A minibinder against a Sulfurovum DUF306 protein

The target is a DUF306 domain-containing protein from Sulfurovum.

Target sequence: MISKKLLFISLTSTLLFGSAGSVSLSSLDGSWILRTMDGHKVSSARAILDFNSKHKKIDGYDGCNRIEGKLNLHTNDMYSSKLKTYRYECLNSTKRFVSARLHQAIGEGFTIQKGKMKDEEGIVLKSKNHTLFFKKLGKSSITDFLK

Starting binder sequence: NEDEEISEELRKEADELLEEAYKVLQNPSKKKLEKLLKKLEKMQKKVGKRSQKGNEIWVMIIETKVLIREMQ

Nothing here has been measured: all structures and effects on binding are computed predictions.

The first variant carries E63L, in the binder's third helix, and the mutation is predicted to raise binding greatly. Glu63 forms a salt bridge with target Arg46 and lies against target Ile142. Leucine gives up the salt bridge, keeps Ile142 and adds the target's Leu137 and Phe145. This nonpolar cluster probably suits a hydrocarbon side chain better than a carboxylate, which is costly to remove from water. Nearby, binder Ile62 comes to rest on target Ile48, and binder Trp58 trades its packing against target Gly60 for a hydrogen bond to that residue's backbone. The variant becomes the incumbent, the design on which further mutations are made.

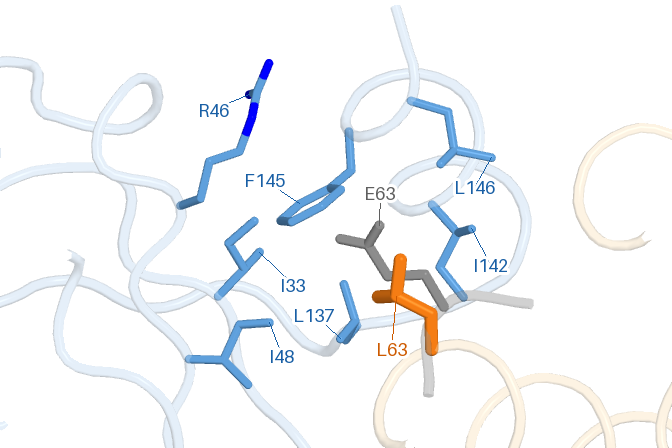
Close-up of E63L, with the old side chain in gray, the new one in orange and target residues, including Arg46, Leu137, Ile142 and Phe145, in blue. The close-ups each come from a single predicted structure, whose polar contacts are dashed; some don't hold up in repeat predictions, and the text doesn't count them.

Q26R, in the first helix, is predicted to render the binder less potent at binding the target. Gln26 only grazes target Leu146, whereas arginine donates a hydrogen bond to its backbone. Elsewhere, however, binder Trp58 loses its hydrogen bond and settles against target Gly60 and Tyr61, and binder Ile62 leaves target Ile48. These losses may outweigh the new bond.

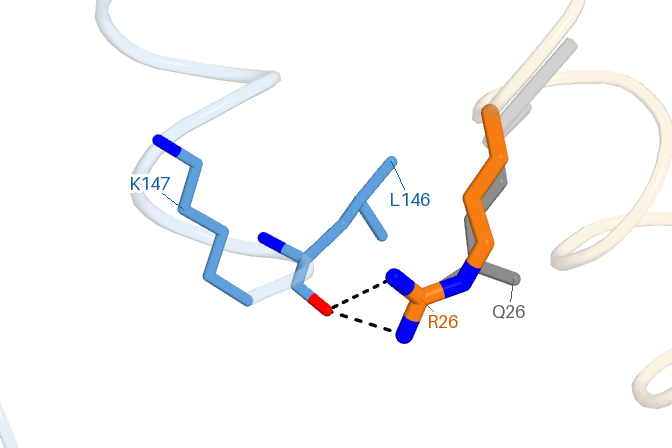
Q26R beside target Leu146 and Lys147.

Against the incumbent, Q26E is predicted to leave a poorer binder. Glutamate has the same marginal contact with target Leu146 as glutamine. Binder Asp3 gains a contact with target Tyr88, while binder Trp58 and Ile62 shift as they do with arginine. Since opposite charges both fall short, the sign of the charge is an unlikely cause, and Gln26 stays.

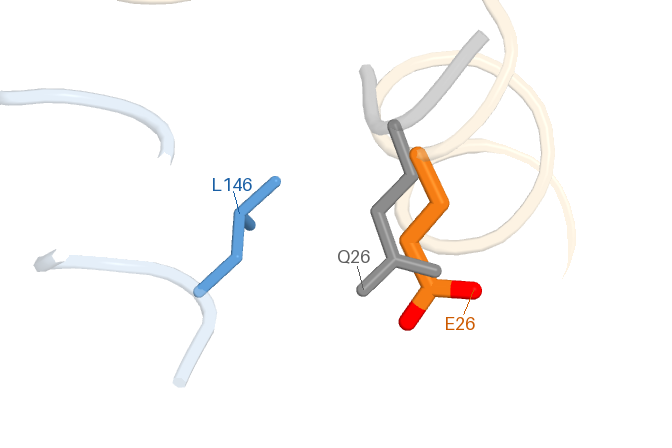
Q26E beside target Leu146.

With K49R, in the loop before the third helix, the modelled binder appears to bind much less tightly. Lys49 lies along target Arg66 and Tyr86, despite sharing a positive charge with the former. Arginine finds a salt bridge with target Glu68 but loses both packing contacts and remains near the like charge. The binder's Trp58 hydrogen bond and Ile62 contact with target Ile48 also go. The salt bridge seems poor compensation for the lost fit.

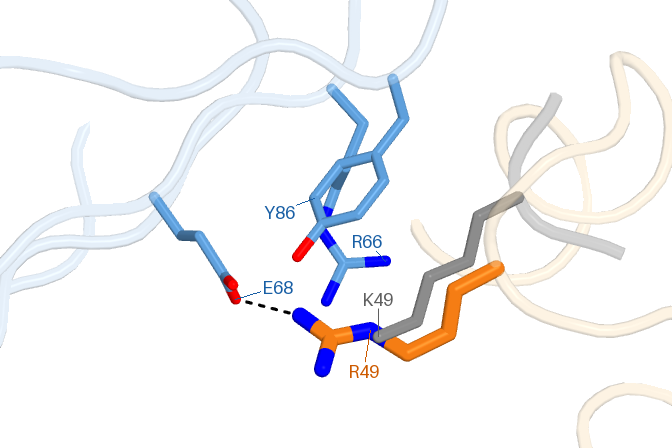
K49R with target Arg66, Glu68 and Tyr86.

In the third helix, I62V sharply lowers predicted binding. Ile62 fits against target Ile48 and Gly60. Valine, one carbon smaller, loses that packing and merely skims target Ser31 and Leu137. Hydrogen bonds from binder Asn55 and Trp58 to the target backbone, at Arg66 and Gly60 respectively, disappear too, suggesting that bulk at position 62 helps seat the helix.

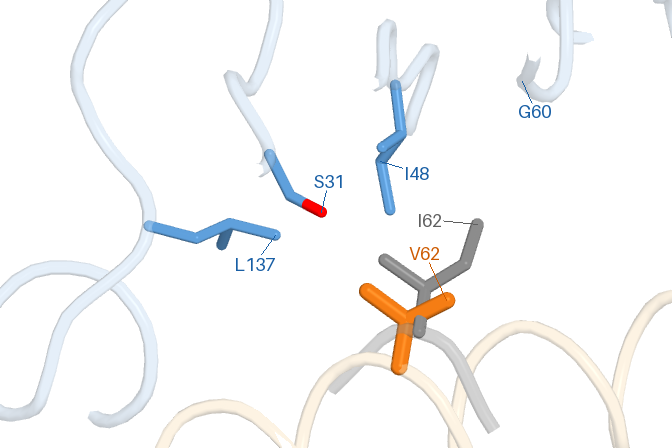
I62V with target Ser31, Ile48, Gly60 and Leu137.

R69S, near the end of the third helix, is expected to make the binder less potent at binding. Arg69 brushes target Gly30 and Ser31, while serine makes no lasting contact. Binder Asn55 and Trp58 lose their bonds to the backbone of target Arg66 and Gly60, and Trp58 replaces binder Ile62 against target Ile48. The faint local contacts alone do not explain this wider change.

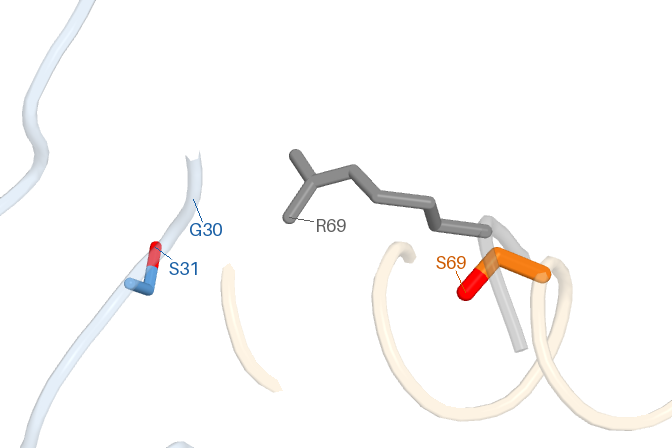
R69S near target Gly30 and Ser31.

Compared with the incumbent, I62L is predicted to leave binding essentially unchanged. Leucine meets target Ile48 and Gly60 as isoleucine does, so in view of the valine result, size and reach seem to matter more than the exact isomer. Binder Asp3 and Asn55 gain contacts with target Tyr88, and Asp3 bonds to the backbone of target Glu89, without evident benefit. The incumbent keeps Ile62.

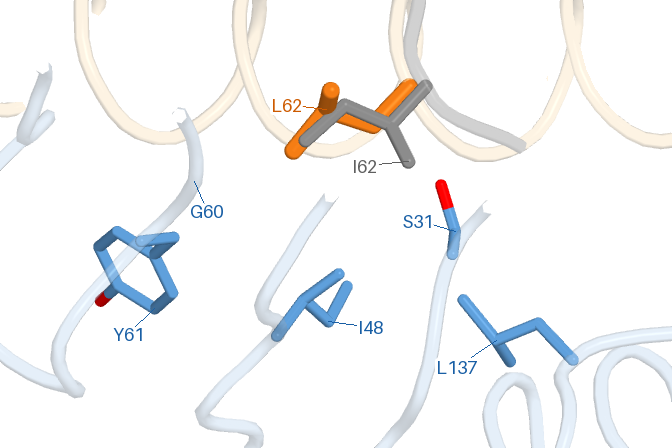
I62L with target residues including Ile48, Gly60 and Tyr61.

With N55H, early in the third helix, the binder is predicted to hold the target far less tightly. Asn55 nestles against target Tyr61 and Asn65 and hydrogen-bonds to the backbone of target Cys64 and Arg66. Histidine keeps the Arg66 bond and touches the target's Asn65, Arg66, Tyr86 and Tyr88, but gives up Cys64 and Tyr61. Among other changes, the binder's Trp58 bond is lost. A small amide, able to both donate and accept hydrogen bonds, probably matches this backbone in a way the ring cannot.

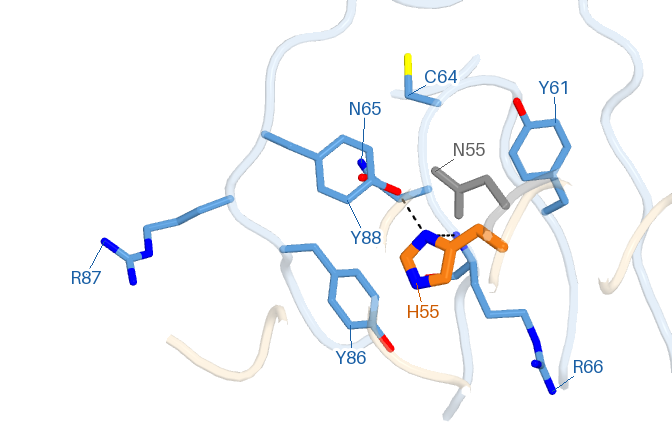
N55H with target residues including Tyr61, Cys64, Asn65 and Arg66.

V59W, one helical turn further on, greatly lowers computed binding. Val59 sits against target Tyr61 and Phe145. Tryptophan keeps Tyr61 and reaches target Arg46 and Ile48, but both it and binder Leu63 lose Phe145. The large indole plausibly disrupts the fit against the target's nonpolar cluster, even though binder Gln26 and Glu70 gain contacts elsewhere.

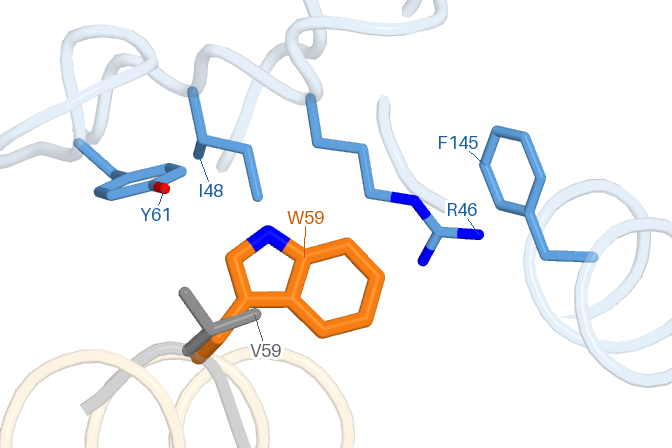
V59W among target Arg46, Ile48, Tyr61 and Phe145.

The loop mutation R50Y is predicted to render the binder less potent at binding. Both side chains lean on target Tyr86, so the difference may lie with their neighbours. Binder Lys49 loses its own contact with Tyr86, although it escapes the like charge of target Arg66, and binder Trp58 loses its hydrogen bond.

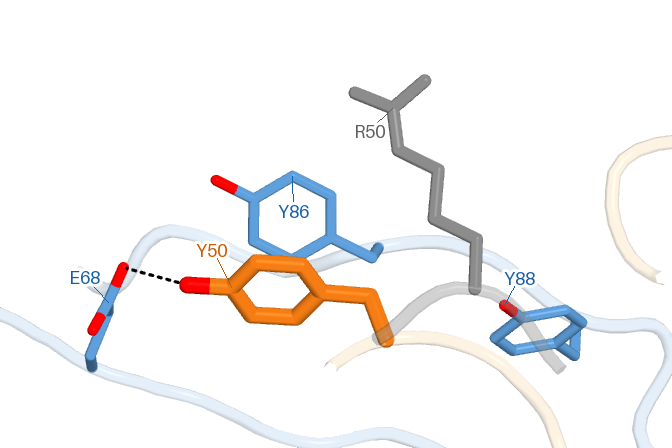
R50Y with target Glu68, Tyr86 and Tyr88.

Against the incumbent, D3K, near the binder's N-terminus, is predicted to give a much poorer binder. Asp3 has no stable target partner, and lysine only brushes target Arg87. The binder's Trp58 bond and Ile62 contact with target Ile48 are again lost. Repulsion from Arg87 is conceivable, but so slight a contact does not account for the size of the effect.

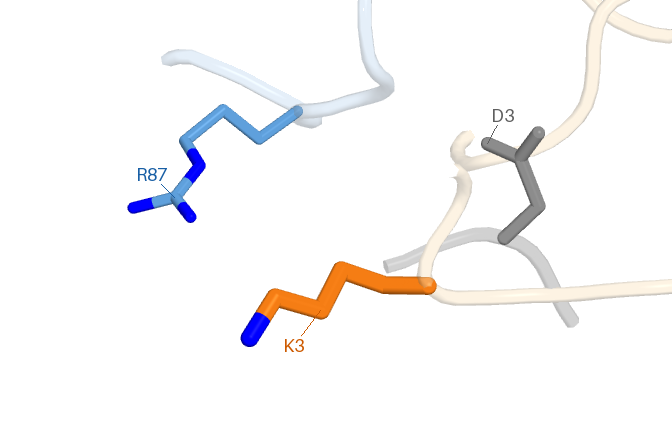
D3K near target Arg87.

With W58Y, in the third helix, the modelled binder appears to bind less tightly. Trp58 lies against target Arg66 and hydrogen-bonds to the backbone of target Gly60. Tyrosine touches both residues but makes no such bond, presumably because its hydroxyl cannot take the place of the indole NH.

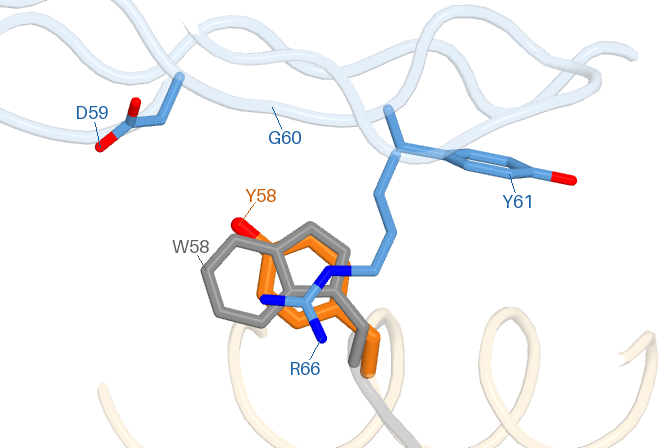
W58Y with target Asp59, Gly60, Tyr61 and Arg66.

At the same position, W58F lowers predicted binding. Phenylalanine keeps the contact with target Arg66 but has no side-chain donor for target Gly60, and binder Asn55 loses its bond to the Arg66 backbone. Taken with tyrosine, this suggests that an aromatic ring does only part of tryptophan's work.

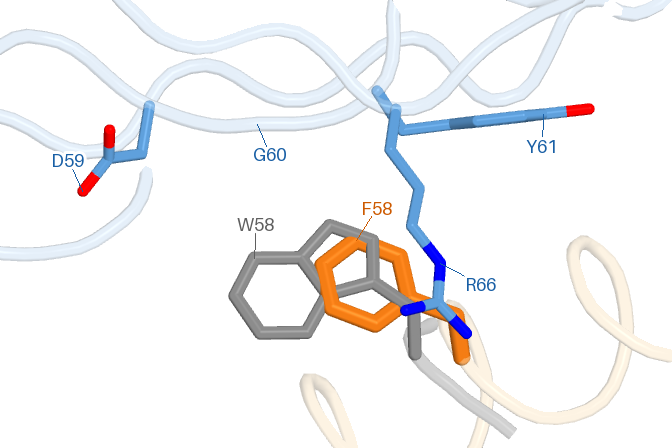
W58F with target Asp59, Gly60, Tyr61 and Arg66.

L25E, in the first helix, is expected to render the binder far less potent at binding. Leu25 rests against target Leu146, which glutamate scarcely reaches. Binder Asn55 and Trp58 lose their bonds to target Arg66 and Gly60, and binder Ile62 parts from target Ile48. Replacing a leucine pairing with a charge probably removes support on which the wider interface depends.

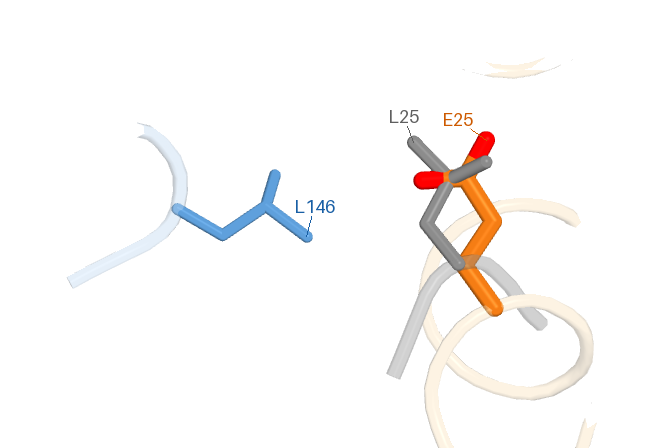
L25E beside target Leu146.

Relative to the incumbent, Q52R, at the start of the third helix, is predicted to give a better binder. Gln52 makes only glancing contact with target Arg87. Arginine lies close to that like charge but forms a salt bridge with target Glu89, and the backbone of binder Arg50 gains a hydrogen bond to Arg87. The benefit probably comes from adding these interactions without giving up others. This variant, E63L/Q52R, becomes the incumbent.

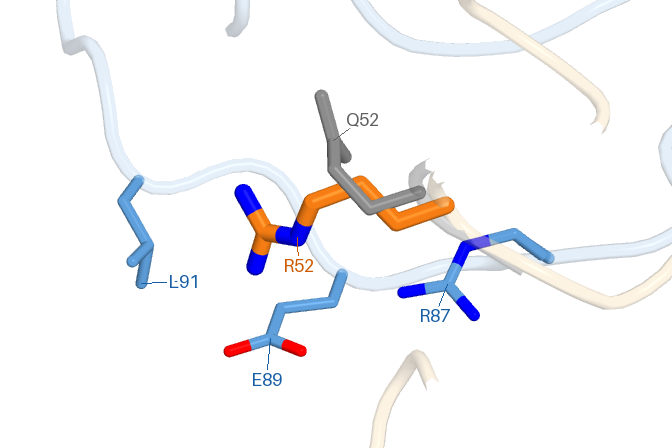
Q52R with target Arg87, Glu89 and Leu91.

With N55Q, the binder is predicted to bind much less tightly. In the new incumbent, Asn55 hydrogen-bonds to target Asn65 and to the backbone of target Arg66. Glutamine touches both but loses the Asn65 bond. Binder Gln44 also loses a hydrogen bond to Arg66, and binder Lys49 loses its packing there and a salt bridge with target Glu68. The amide is the same but one methylene further out, which suggests, as histidine does, that the site demands asparagine's geometry.

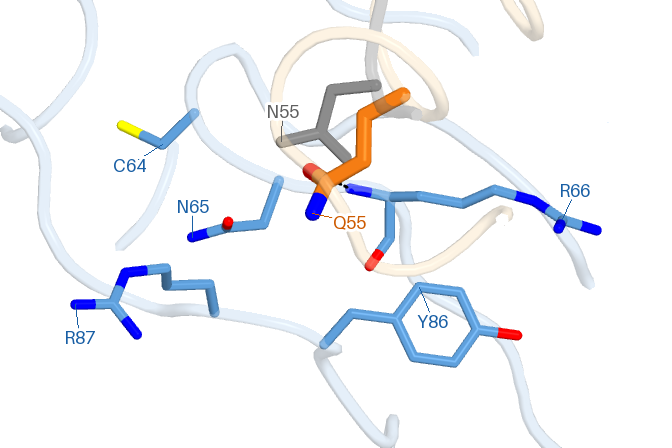
N55Q with target residues including Cys64, Asn65 and Arg66.

In the loop, R50N keeps predicted binding about steady. Arg50 contacts target Tyr86 and bonds through its own backbone to target Arg87. Asparagine touches both and bonds to the backbone of Arg87. Binder Arg52 gains target Tyr88 and escapes the charge of Arg87, while binder Gln44 loses its bond to target Arg66 and binder Lys49 its salt bridge. Gains and losses seem to cancel, and Arg50 is retained.

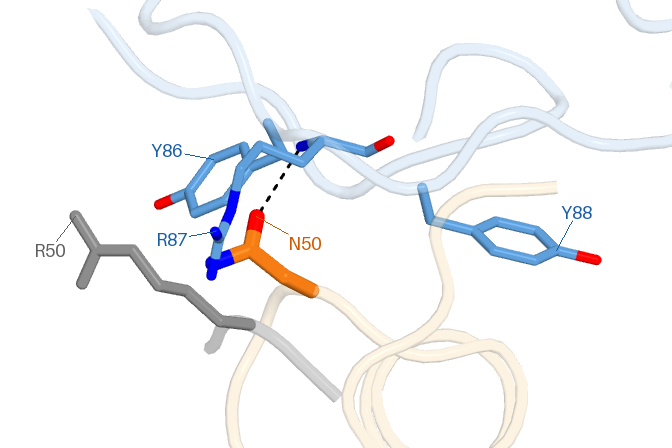
R50N with target Tyr86, Arg87 and Tyr88.

The best design overall is E63L/Q52R, which is predicted to bind far better than the starting sequence and has a confidently modelled interface.

Final binder sequence: NEDEEISEELRKEADELLEEAYKVLQNPSKKKLEKLLKKLEKMQKKVGKRSRKGNEIWVMIILTKVLIREMQ

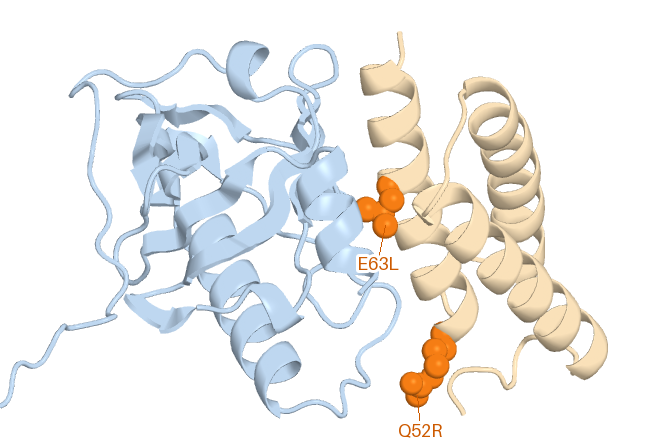
The final complex, with the target in pale blue, the binder in pale orange and the side chains changed by E63L/Q52R as orange spheres.

For this target, the predictions favor a helix with a closely fitted nonpolar face. Binder Leu63, flanked by Val59, Val66 and Leu67, covers the target's Leu137, Ile142 and Phe145, and leucine is preferred at 63 even at the price of a salt bridge. Binder position 62 takes isoleucine or leucine to reach target Ile48, position 59 does better with valine than with tryptophan, and binder Leu25 supplies a nonpolar partner for target Leu146.

The polar side of the interface appears to demand precise geometry. The predictions favor asparagine at binder position 55 against target Asn65 and Arg66, tryptophan at 58 to bond to the backbone of target Gly60, lysine at 49 along target Arg66 and Tyr86, and arginine at 52 to pair with target Glu89. Binder position 50 accepts arginine or asparagine better than tyrosine. The predictions weigh against enlarging binder residues 55 or 59, shrinking 62, and placing a carboxylate at 25 or 63. They also disfavor a charge at 26, lysine at 3 and serine at 69, a caution that binder positions with little target contact are not necessarily free to change.